A binder for ADP-ribosylation/crystallin J1 faces a site of mixed chemistry. Built largely from strands and loops, it sets aromatic and aliphatic side chains among carboxylates and small polar groups, so a partner has to cover nonpolar surface without stranding the charges beside it.

The target sequence is: MNPIVRIVEGRVLLPTGAWEVLPDVHRDIRGHDFYPPFPDLAGIPALGSTASVPPPARTLHIHYSIPAEQFDWYVAELDPATGQAFGWLRAGGPYGEWGDFILGELEAFVRTADGRHRGQPEAPQLIQRDTSFKAAPAALCLPAPTI

The starting minibinder, of 81 residues, is: MRRVEAFDPDRGYRYRLDRDDRSPYGLVRAYLFDPDGRELFRPIILLFARSDPDDLDDVDLADRVARLYERLIRAAERRRA

Structure prediction before any mutation:
């Protein structure tokens, strides 16, 4: 089996039979892998598994953002078969909320200008993975008050 | 607030998408209801690019969300096997 896990009809057969690889459709433009290395993905708790953990104490494993835009997604739980995640997010303001989102939709997100420079290519705005992010409790890493 | 609705005749499921007016980037809350009107999943928060006047096509958005829910339903069914 090739160590690089790739999507085959939206799924990958792992030695355990448990994992689906999420696509990386904009890798060339983003300049880094949208998904963390497989061991980090495999270590993220299943959906619902941190329900009894107080929010400030939940471990966040991945940070996605639109830099300088107050758009942030932090992943606490993941179903790798579907890309459904539970975590903390904010979208265009200082306040966030805990909720569900889909990693594949973040991966695919692109904001292109409305054609202001017709005939010229514009760099698309993509959601970036914070490749320096280390798993940490929400209280230590969230950018806004968590209470 | 803009609401988009769609219906899956095979399962009787109803999809609802509510656009969050507080988001300049087209934040959408997606819901899936069974035939009895009960939510099958917690709402899913989605971000779609928004261009004024080129709003995201409602048909394309509803189709993307329907395909998303098909994947979630299938995954849930597999886990119960």
């Amino acid at each position: 089996m090739n160590p690089i896990v790739r999507i085959v009809e939206g799924r990958v057969l792992l030695p355990t039979g448990a994992w689906e690889v999420l696509p990386d459709v904009h890798r060339d433009i983003r300049g880094h892998d949208f998904y963390p290395p497989f061991p980090d993905l495999a270590g993220i708790p299943a959906l619902g598994s941190t329900a009894s953990v107080p929010p400030p104490a939940r471990t966040l494993h991945i940070h996605y953002s639109i830099p300088a835009e107050q758009f942030d997604w932090y992943v606490a739980e993941l179903d790798p078969a579907t890309g459904q995640a539970f975590g903390w997010l904010r979208a265009g303001g200082p306040y966030g909320e805990w909720g569900d989102f889909i990693l594949g939709e973040l991966e695919a997100f692109v904001r292109t200008a409305d054609g202001r420079h017709r005939g010229q290519p514009e760099a698309p705005q993509l959601i970036q993975r914070d490749t320096s992010f280390k798993a940490a409790p929400a209280a230590l890493c969230l950018p806004a008050p968590t209470i | 607030m803009r609401r988009v609705e769609a219906f899956d005749p095979d399962r009787g499921y109803r999809y609802r998408l509510d656009r969050d007016d507080r988001s300049p980037y087209g934040l959408v809350r997606a819901y899936l209801f069974d035939p009895d009107g009960r939510e099958l999943f917690r709402p899913i928060i989605l971000l779609f690019a928004r261009s004024d006047p080129d709003d995201l096509d409602d048909v394309d958005l509803a189709d993307r969300v329907a395909r998303l829910y098909e994947r979630l339903i299938r995954a849930a069914e597999r886990r119960r096997a």

Every structure and outcome described here is a model's prediction, and none comes from experiment.

At the start, the binder's fourth strand lies along the site. Its Ile45 makes a backbone-to-backbone hydrogen bond with target Asp100, while its Ile44, Leu47 and Ala49 add packing. Binder Arg29 and Arg42 pair with target Glu97 and Asp100, and the binder's helix supplies further packing and salt bridges. Each mutant is made from and compared with the baseline, the best design up to that point.

Against the target, isoleucine in place of Val4 is predicted to make for a better binder. Neither side chain, on the binder's first strand, keeps any contact with the target, so the interface does not explain the gain. The extra carbon may improve packing within the binder. This mutant becomes the baseline.

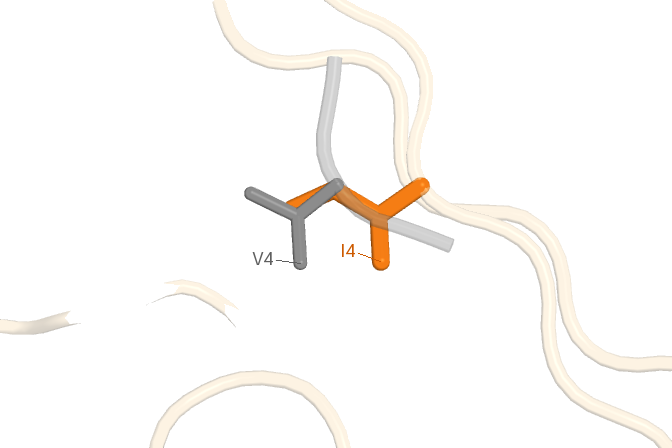
Isoleucine (orange) in place of Val4 (gray), with no target residue near enough to appear in the blue used for the target in close-ups. These views use one predicted model apiece and draw its polar contacts as dashes; the text counts only contacts that most of the models share.

The expectation is that glutamate in place of Leu46 weakens binding. The leucine, on the fourth strand, only grazes target Ile102 and Glu105, and its replacement brings a negative charge close to that of Glu105. The binder shifts, gaining some contacts but losing the hydrogen bonds from its Tyr25 and the packing of its Ile44 on target Asp100. Repulsion is the likely cause, and leucine stays.

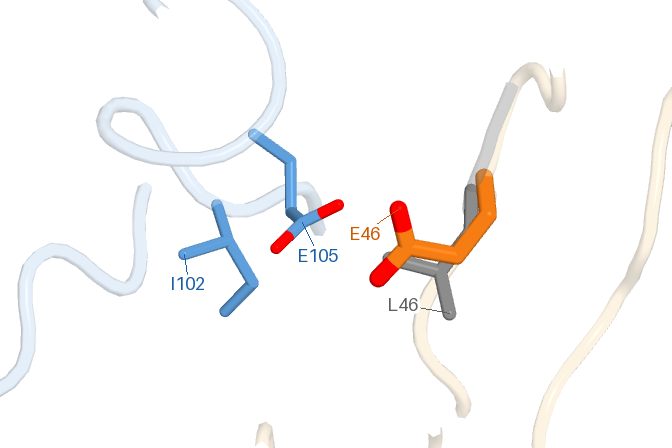
Glutamate in place of Leu46, with target Ile102 and Glu105.

With isoleucine in place of Leu47, predicted binding holds steady. Both isomers reach from the fourth strand to target Phe71, Trp73 and Phe109. This aromatic cluster appears indifferent to where a side chain of this size branches. The baseline is unchanged.

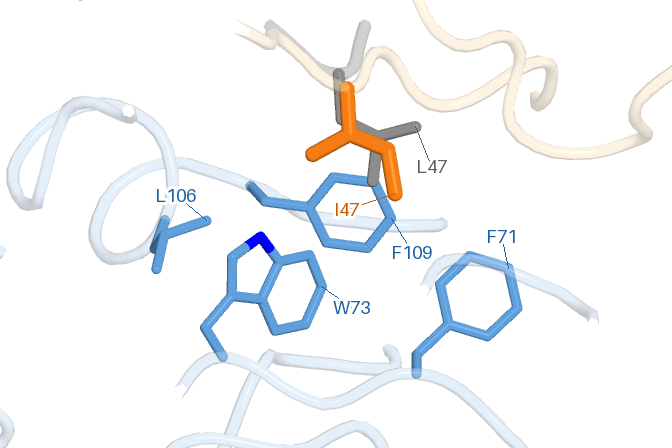
Isoleucine in place of Leu47, with target Phe71, Trp73, Leu106 and Phe109.

Valine in place of Phe48 makes for an essentially unchanged binder in the prediction. The ring, also on the fourth strand, merely brushes target Glu105 and Phe109, and valine still brushes the latter. Its bulk seems to add little to the interface, and the replacement is not kept.

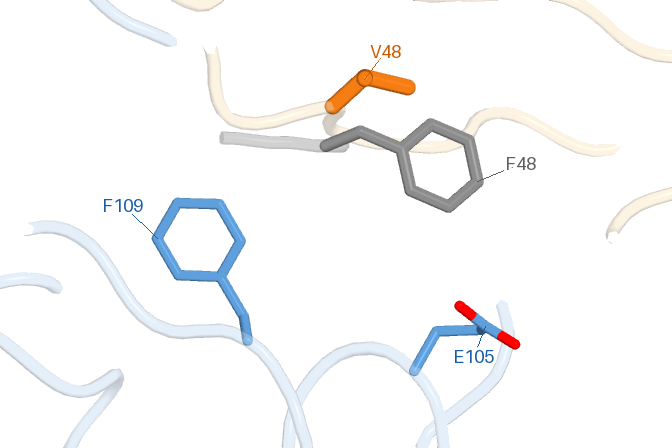
Valine in place of Phe48, with target Glu105 and Phe109.

Valine in place of Ala49 is expected to leave binding as it was. At this end of the fourth strand, alanine rests against target Phe109 and Val110, whereas valine rests against Phe109 alone. The larger group finds no new partner, and alanine remains.

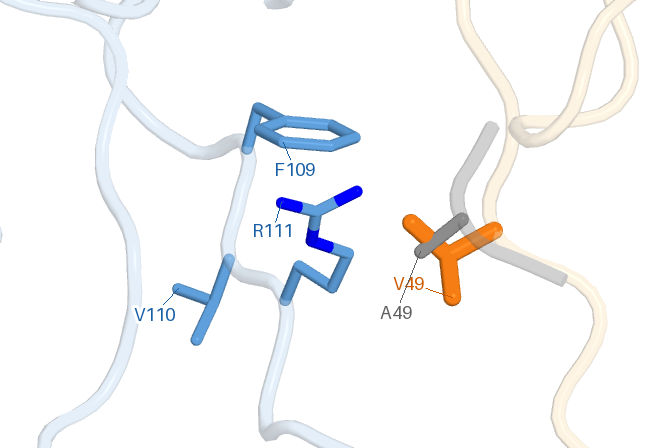
Valine in place of Ala49, with target Phe109, Val110 and Arg111.

With lysine in place of Arg79, modelled binding stays level. Either cation reaches from the binder's helix to form a salt bridge with target Asp79, which suggests that the particular shape of arginine's guanidinium group is dispensable. The baseline stands.

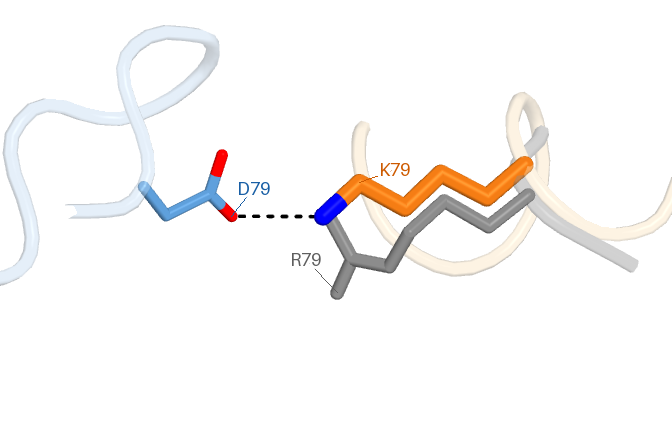
Lysine in place of binder Arg79, with target Asp79.

Tyrosine in place of Arg29, proline in place of Phe41 and isoleucine in place of Leu46 together make for a far worse predicted binder. On the third strand, tyrosine trades a salt bridge with target Glu97 for a hydrogen bond and packing. The loop proline loses a light touch on target Gln84, the isoleucine loses one on target Ile102, and the pose moves. The missing charge or a more constrained backbone could be responsible, but the effects cannot be separated. The mutant is dropped.

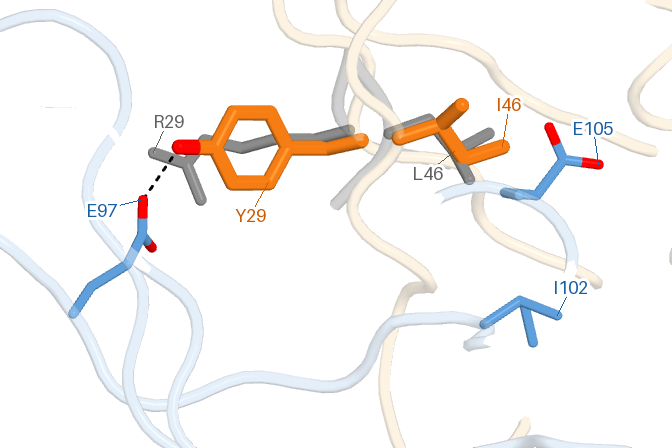
Tyrosine in place of Arg29 and isoleucine in place of Leu46, with target Glu97, Ile102 and Glu105.

The prediction is that phenylalanine in place of Leu72 greatly weakens binding. This helix residue lies against target Thr82 and Gln84. The ring keeps both partners and also reaches target Ile102, so the contacts alone do not account for the loss. A broad, rigid ring may fit poorly between helix and target. Leucine is retained.

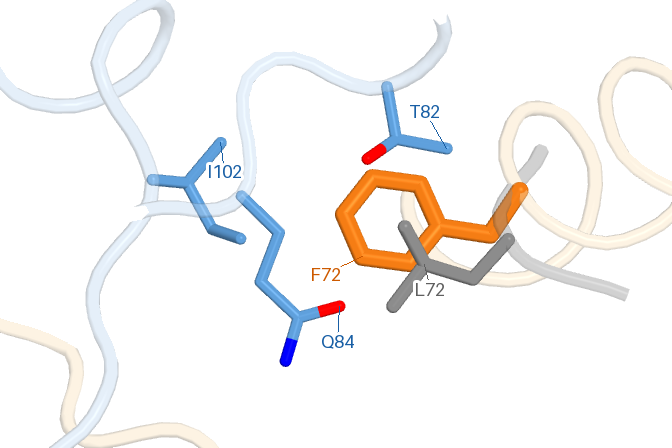
Phenylalanine in place of Leu72, with target Thr82, Gln84 and Ile102.

With glycine in place of Arg22, arginine in place of Ile45 and glutamine in place of Leu72, computed binding weakens. Binder position 22, on the second strand, has no lasting target contact. Arg45 keeps the backbone bond to target Asp100 and the packing on Leu89, and forms a salt bridge with Glu97, while Gln72 hydrogen bonds to target Thr82 and Gln84. These polar pairings may fail to repay the cost of shedding water, or glycine may loosen its strand. No single cause is isolated, and nothing is carried forward.

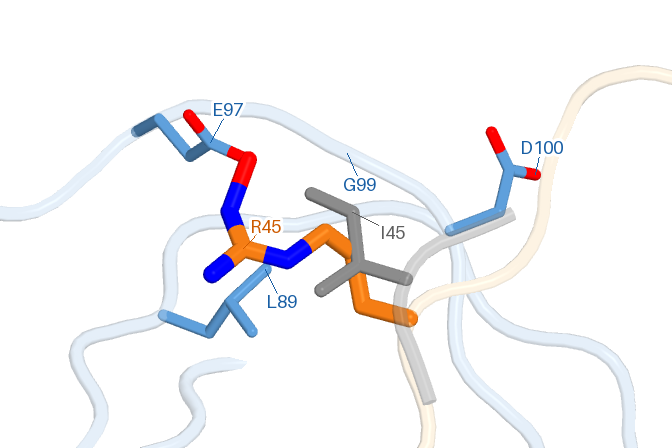
Arginine in place of Ile45, with target Leu89, Glu97, Gly99 and Asp100.

Against the target, glycine in place of Pro24 is predicted to make for a better binder. The loop proline has no steady partner, and glycine only skims target Arg111. Binder Tyr25 meanwhile loses its hydrogen bonds to target Glu69 and Arg111 and its packing on the latter. The contacts offer no clear reason for the gain, though glycine may relieve strain in the loop. Gly24 joins Ile4 in the baseline.

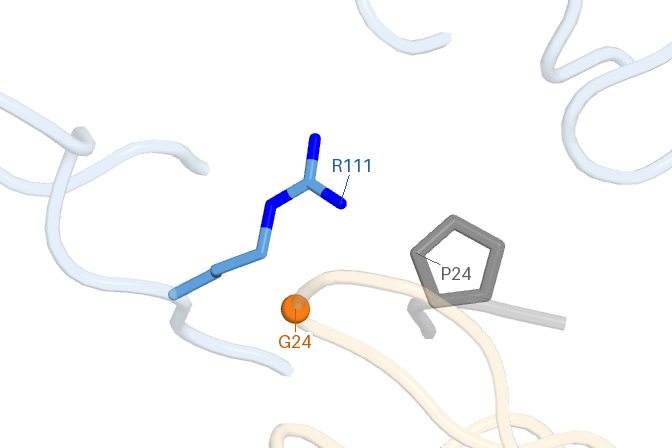
Glycine in place of Pro24 near target Arg111, with the old binder laid onto the new pose.

Alanine in place of Leu47 is expected to weaken binding. Where leucine packs against target Phe71, Trp73 and Phe109, a methyl group scarcely reaches the last two. Since isoleucine is tolerated here, the cluster seems to need nonpolar volume more than one exact shape. Leucine stays.

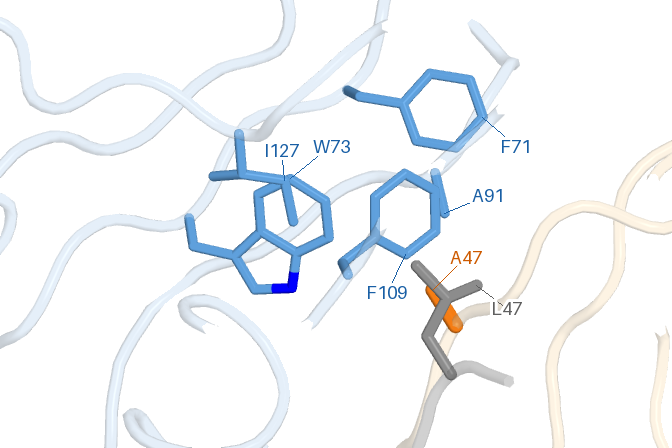
Alanine in place of Leu47, with target Phe71, Trp73, Ala91, Phe109 and Ile127.

With histidine in place of Ile45, predicted binding holds steady. Histidine preserves the packing on target Leu89 and Glu97 and the main-chain pairing with Asp100, and adds a hydrogen bond to that residue's backbone. The added bond may just offset the burial of a more polar ring. The baseline keeps isoleucine.

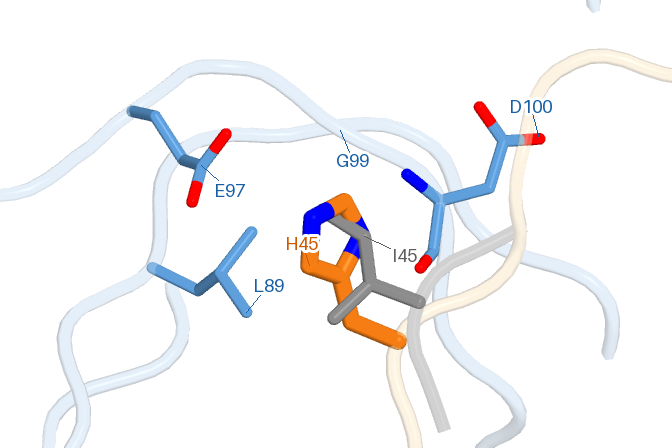
Histidine in place of Ile45, with target Leu89, Glu97, Gly99 and Asp100.

Leucine in place of Phe33 makes for a binder of much the same modelled strength. Neither residue engages the target from this third-strand position, and the binder apparently accommodates either hydrophobic group. The mutant is not adopted.

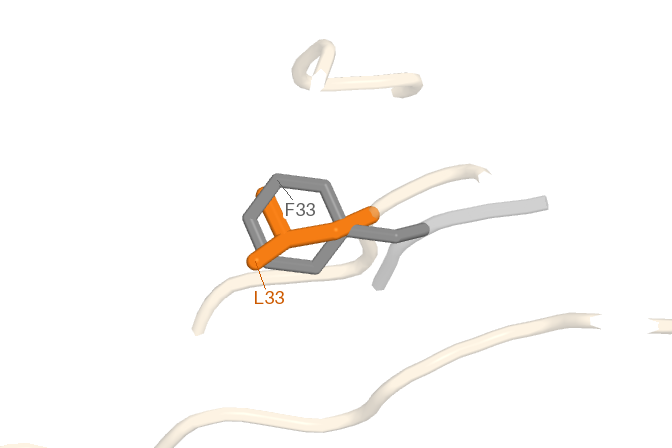
Leucine in place of Phe33, with no target residue close enough to draw.

The expectation is that valine in place of Gly26, threonine in place of Leu27 and isoleucine in place of Leu68 together strengthen binding. On the third strand, Val26 makes no steady target contact, and Thr27 only grazes target Ala91, where leucine packed. In the helix, Ile68 keeps contact with target Ile102 and extends it to Glu105. Binder Leu46 now settles onto Ile102 too, while binder Arg64 loses its salt bridge with Glu105. Closer packing may help, as may the preference of valine and threonine for strands, but the credit belongs to the set. All three replacements enter the baseline.

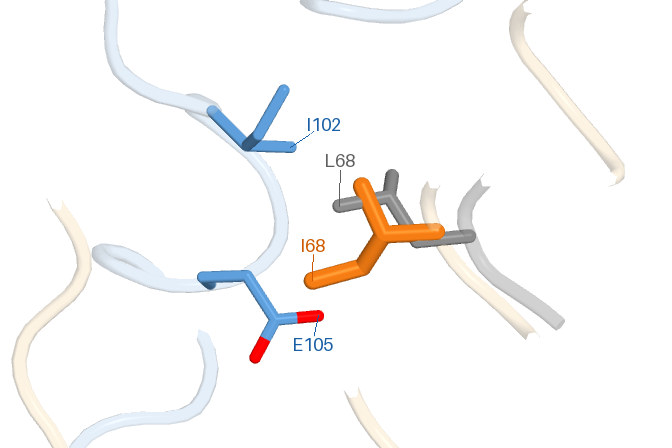
Isoleucine in place of Leu68, with target Ile102 and Glu105.

With leucine in place of Thr27, alanine in place of Pro43 and leucine in place of Ile45, computed binding weakens sharply. Leu27 regains packing on target Ala91, and Ala43, like the loop proline, just touches target Asp100. Leu45, however, loses both the packing on target Leu89 and Glu97 and the backbone bond to Asp100. The binder shifts, and its Leu46 no longer packs on target Ile102. Disrupted strand pairing is a plausible explanation, though any of the replacements could contribute. The baseline is retained.

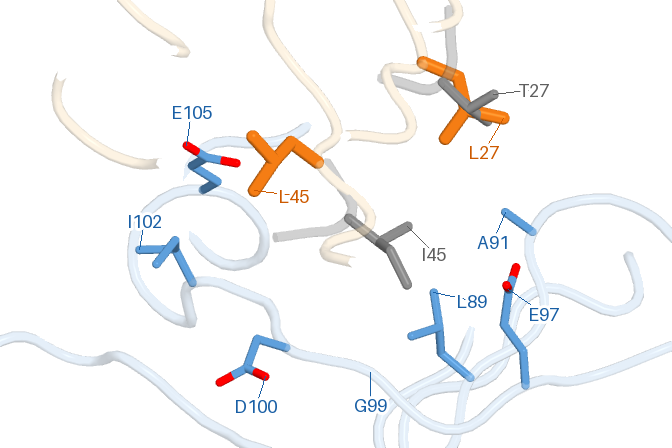
Leucine in place of both Ile45 and Thr27, with target residues including Leu89, Ala91, Glu97, Asp100 and Ile102.

Aspartate in place of Arg38 is predicted to make for an unchanged binder. This loop position has no persistent target contact with either charge, which probably explains why the reversal matters so little. Arginine remains.

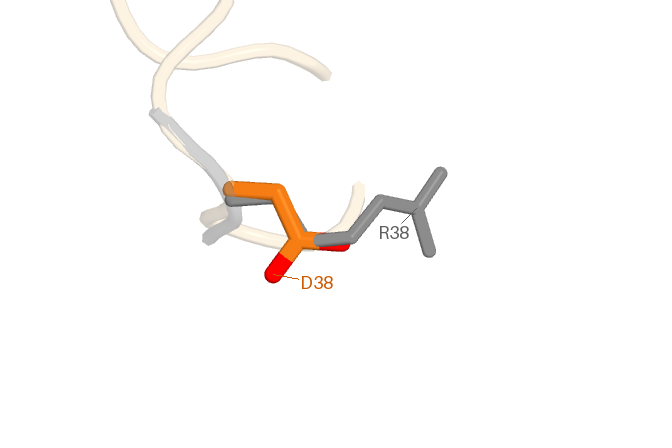
Aspartate in place of Arg38, with no target residue close enough to draw.

Phenylalanine in place of Leu46 is expected to leave binding about the same. The ring maintains the packing on target Ile102 and adds Glu105, while binder Tyr25 gains contact with target Phe109. The position seems to have room for a larger neutral group, although it fares poorly with glutamate. The baseline keeps leucine.

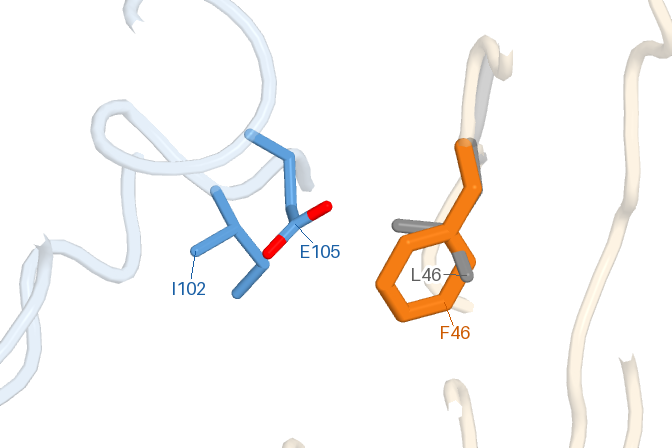
Phenylalanine in place of Leu46, with target Ile102 and Glu105.

With leucine in place of Pro43, asparagine in place of Ile44 and glutamate in place of Leu72, predicted binding falls steeply. The mutant cannot be placed reliably on the target, so its contacts are unknown. In the baseline, Ile44 covers target Asp100, Phe101 and Ile102, and Leu72 meets target Thr82 and Gln84. Making both polar probably removes useful packing, and losing proline may alter the adjoining loop, but their shares are unresolved. The mutant is set aside.

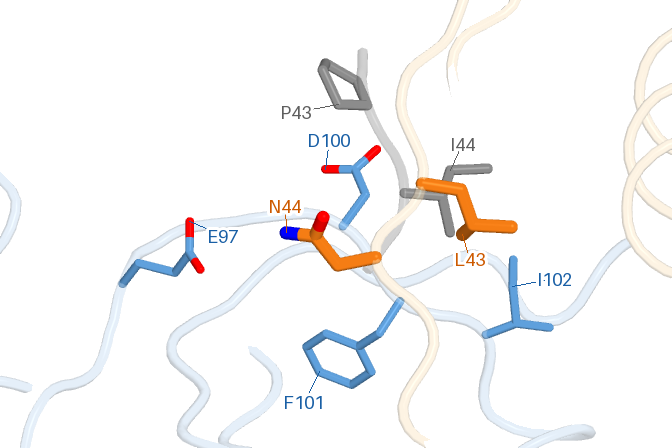
Asparagine in place of Ile44 and leucine in place of Pro43, laid onto the earlier design's pose, with target Glu97, Asp100, Phe101 and Ile102.

The best design overall carries Ile4, Gly24, Val26, Thr27 and Ile68. It is predicted to bind far better than the starting design, and its interface is modelled with confidence.

Its sequence is: MRRIEAFDPDRGYRYRLDRDDRSGYVTVRAYLFDPDGRELFRPIILLFARSDPDDLDDVDLADRVARIYERLIRAAERRRA

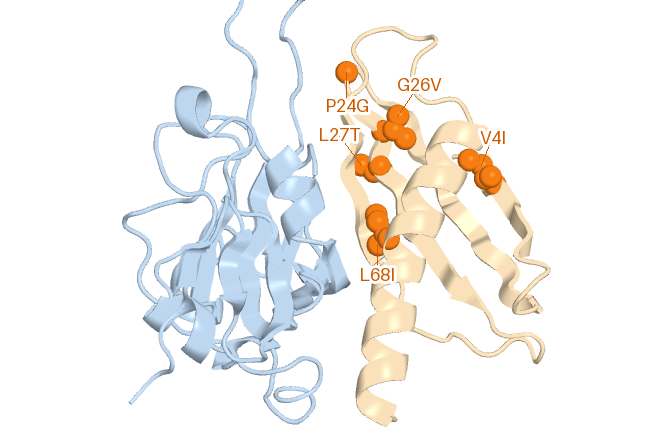
The final complex, with the target pale blue, the binder pale orange and the side chains that differ from the start as orange spheres.

The predictions favor a binder whose fourth strand pairs with the backbone of target Asp100 and presents mostly nonpolar side chains. Binder position 44 holds isoleucine against target Asp100, Phe101 and Ile102. Position 45 takes isoleucine or histidine over target Leu89 and Glu97, position 46 takes leucine or phenylalanine, and position 47 needs the bulk of leucine or isoleucine against target Phe71, Trp73 and Phe109. From the helix, the favored design sets Ile68 on target Ile102 and Glu105, and Leu72 on target Thr82 and Gln84. Around this core, binder Arg29, Arg42 and either arginine or lysine at 79 answer target Glu97, Asp100 and Asp79, respectively. Isoleucine at binder position 4 and glycine at 24 are favored despite little or no target contact.

The predictions disfavor an acid at binder position 46 beside target Glu105, alanine at 47 and phenylalanine at 72. Less certainly, because the evidence comes from combined replacements, they also argue against removing the charge at 29, putting polar residues at 44 and 72, or disturbing the backbone pairing at 45.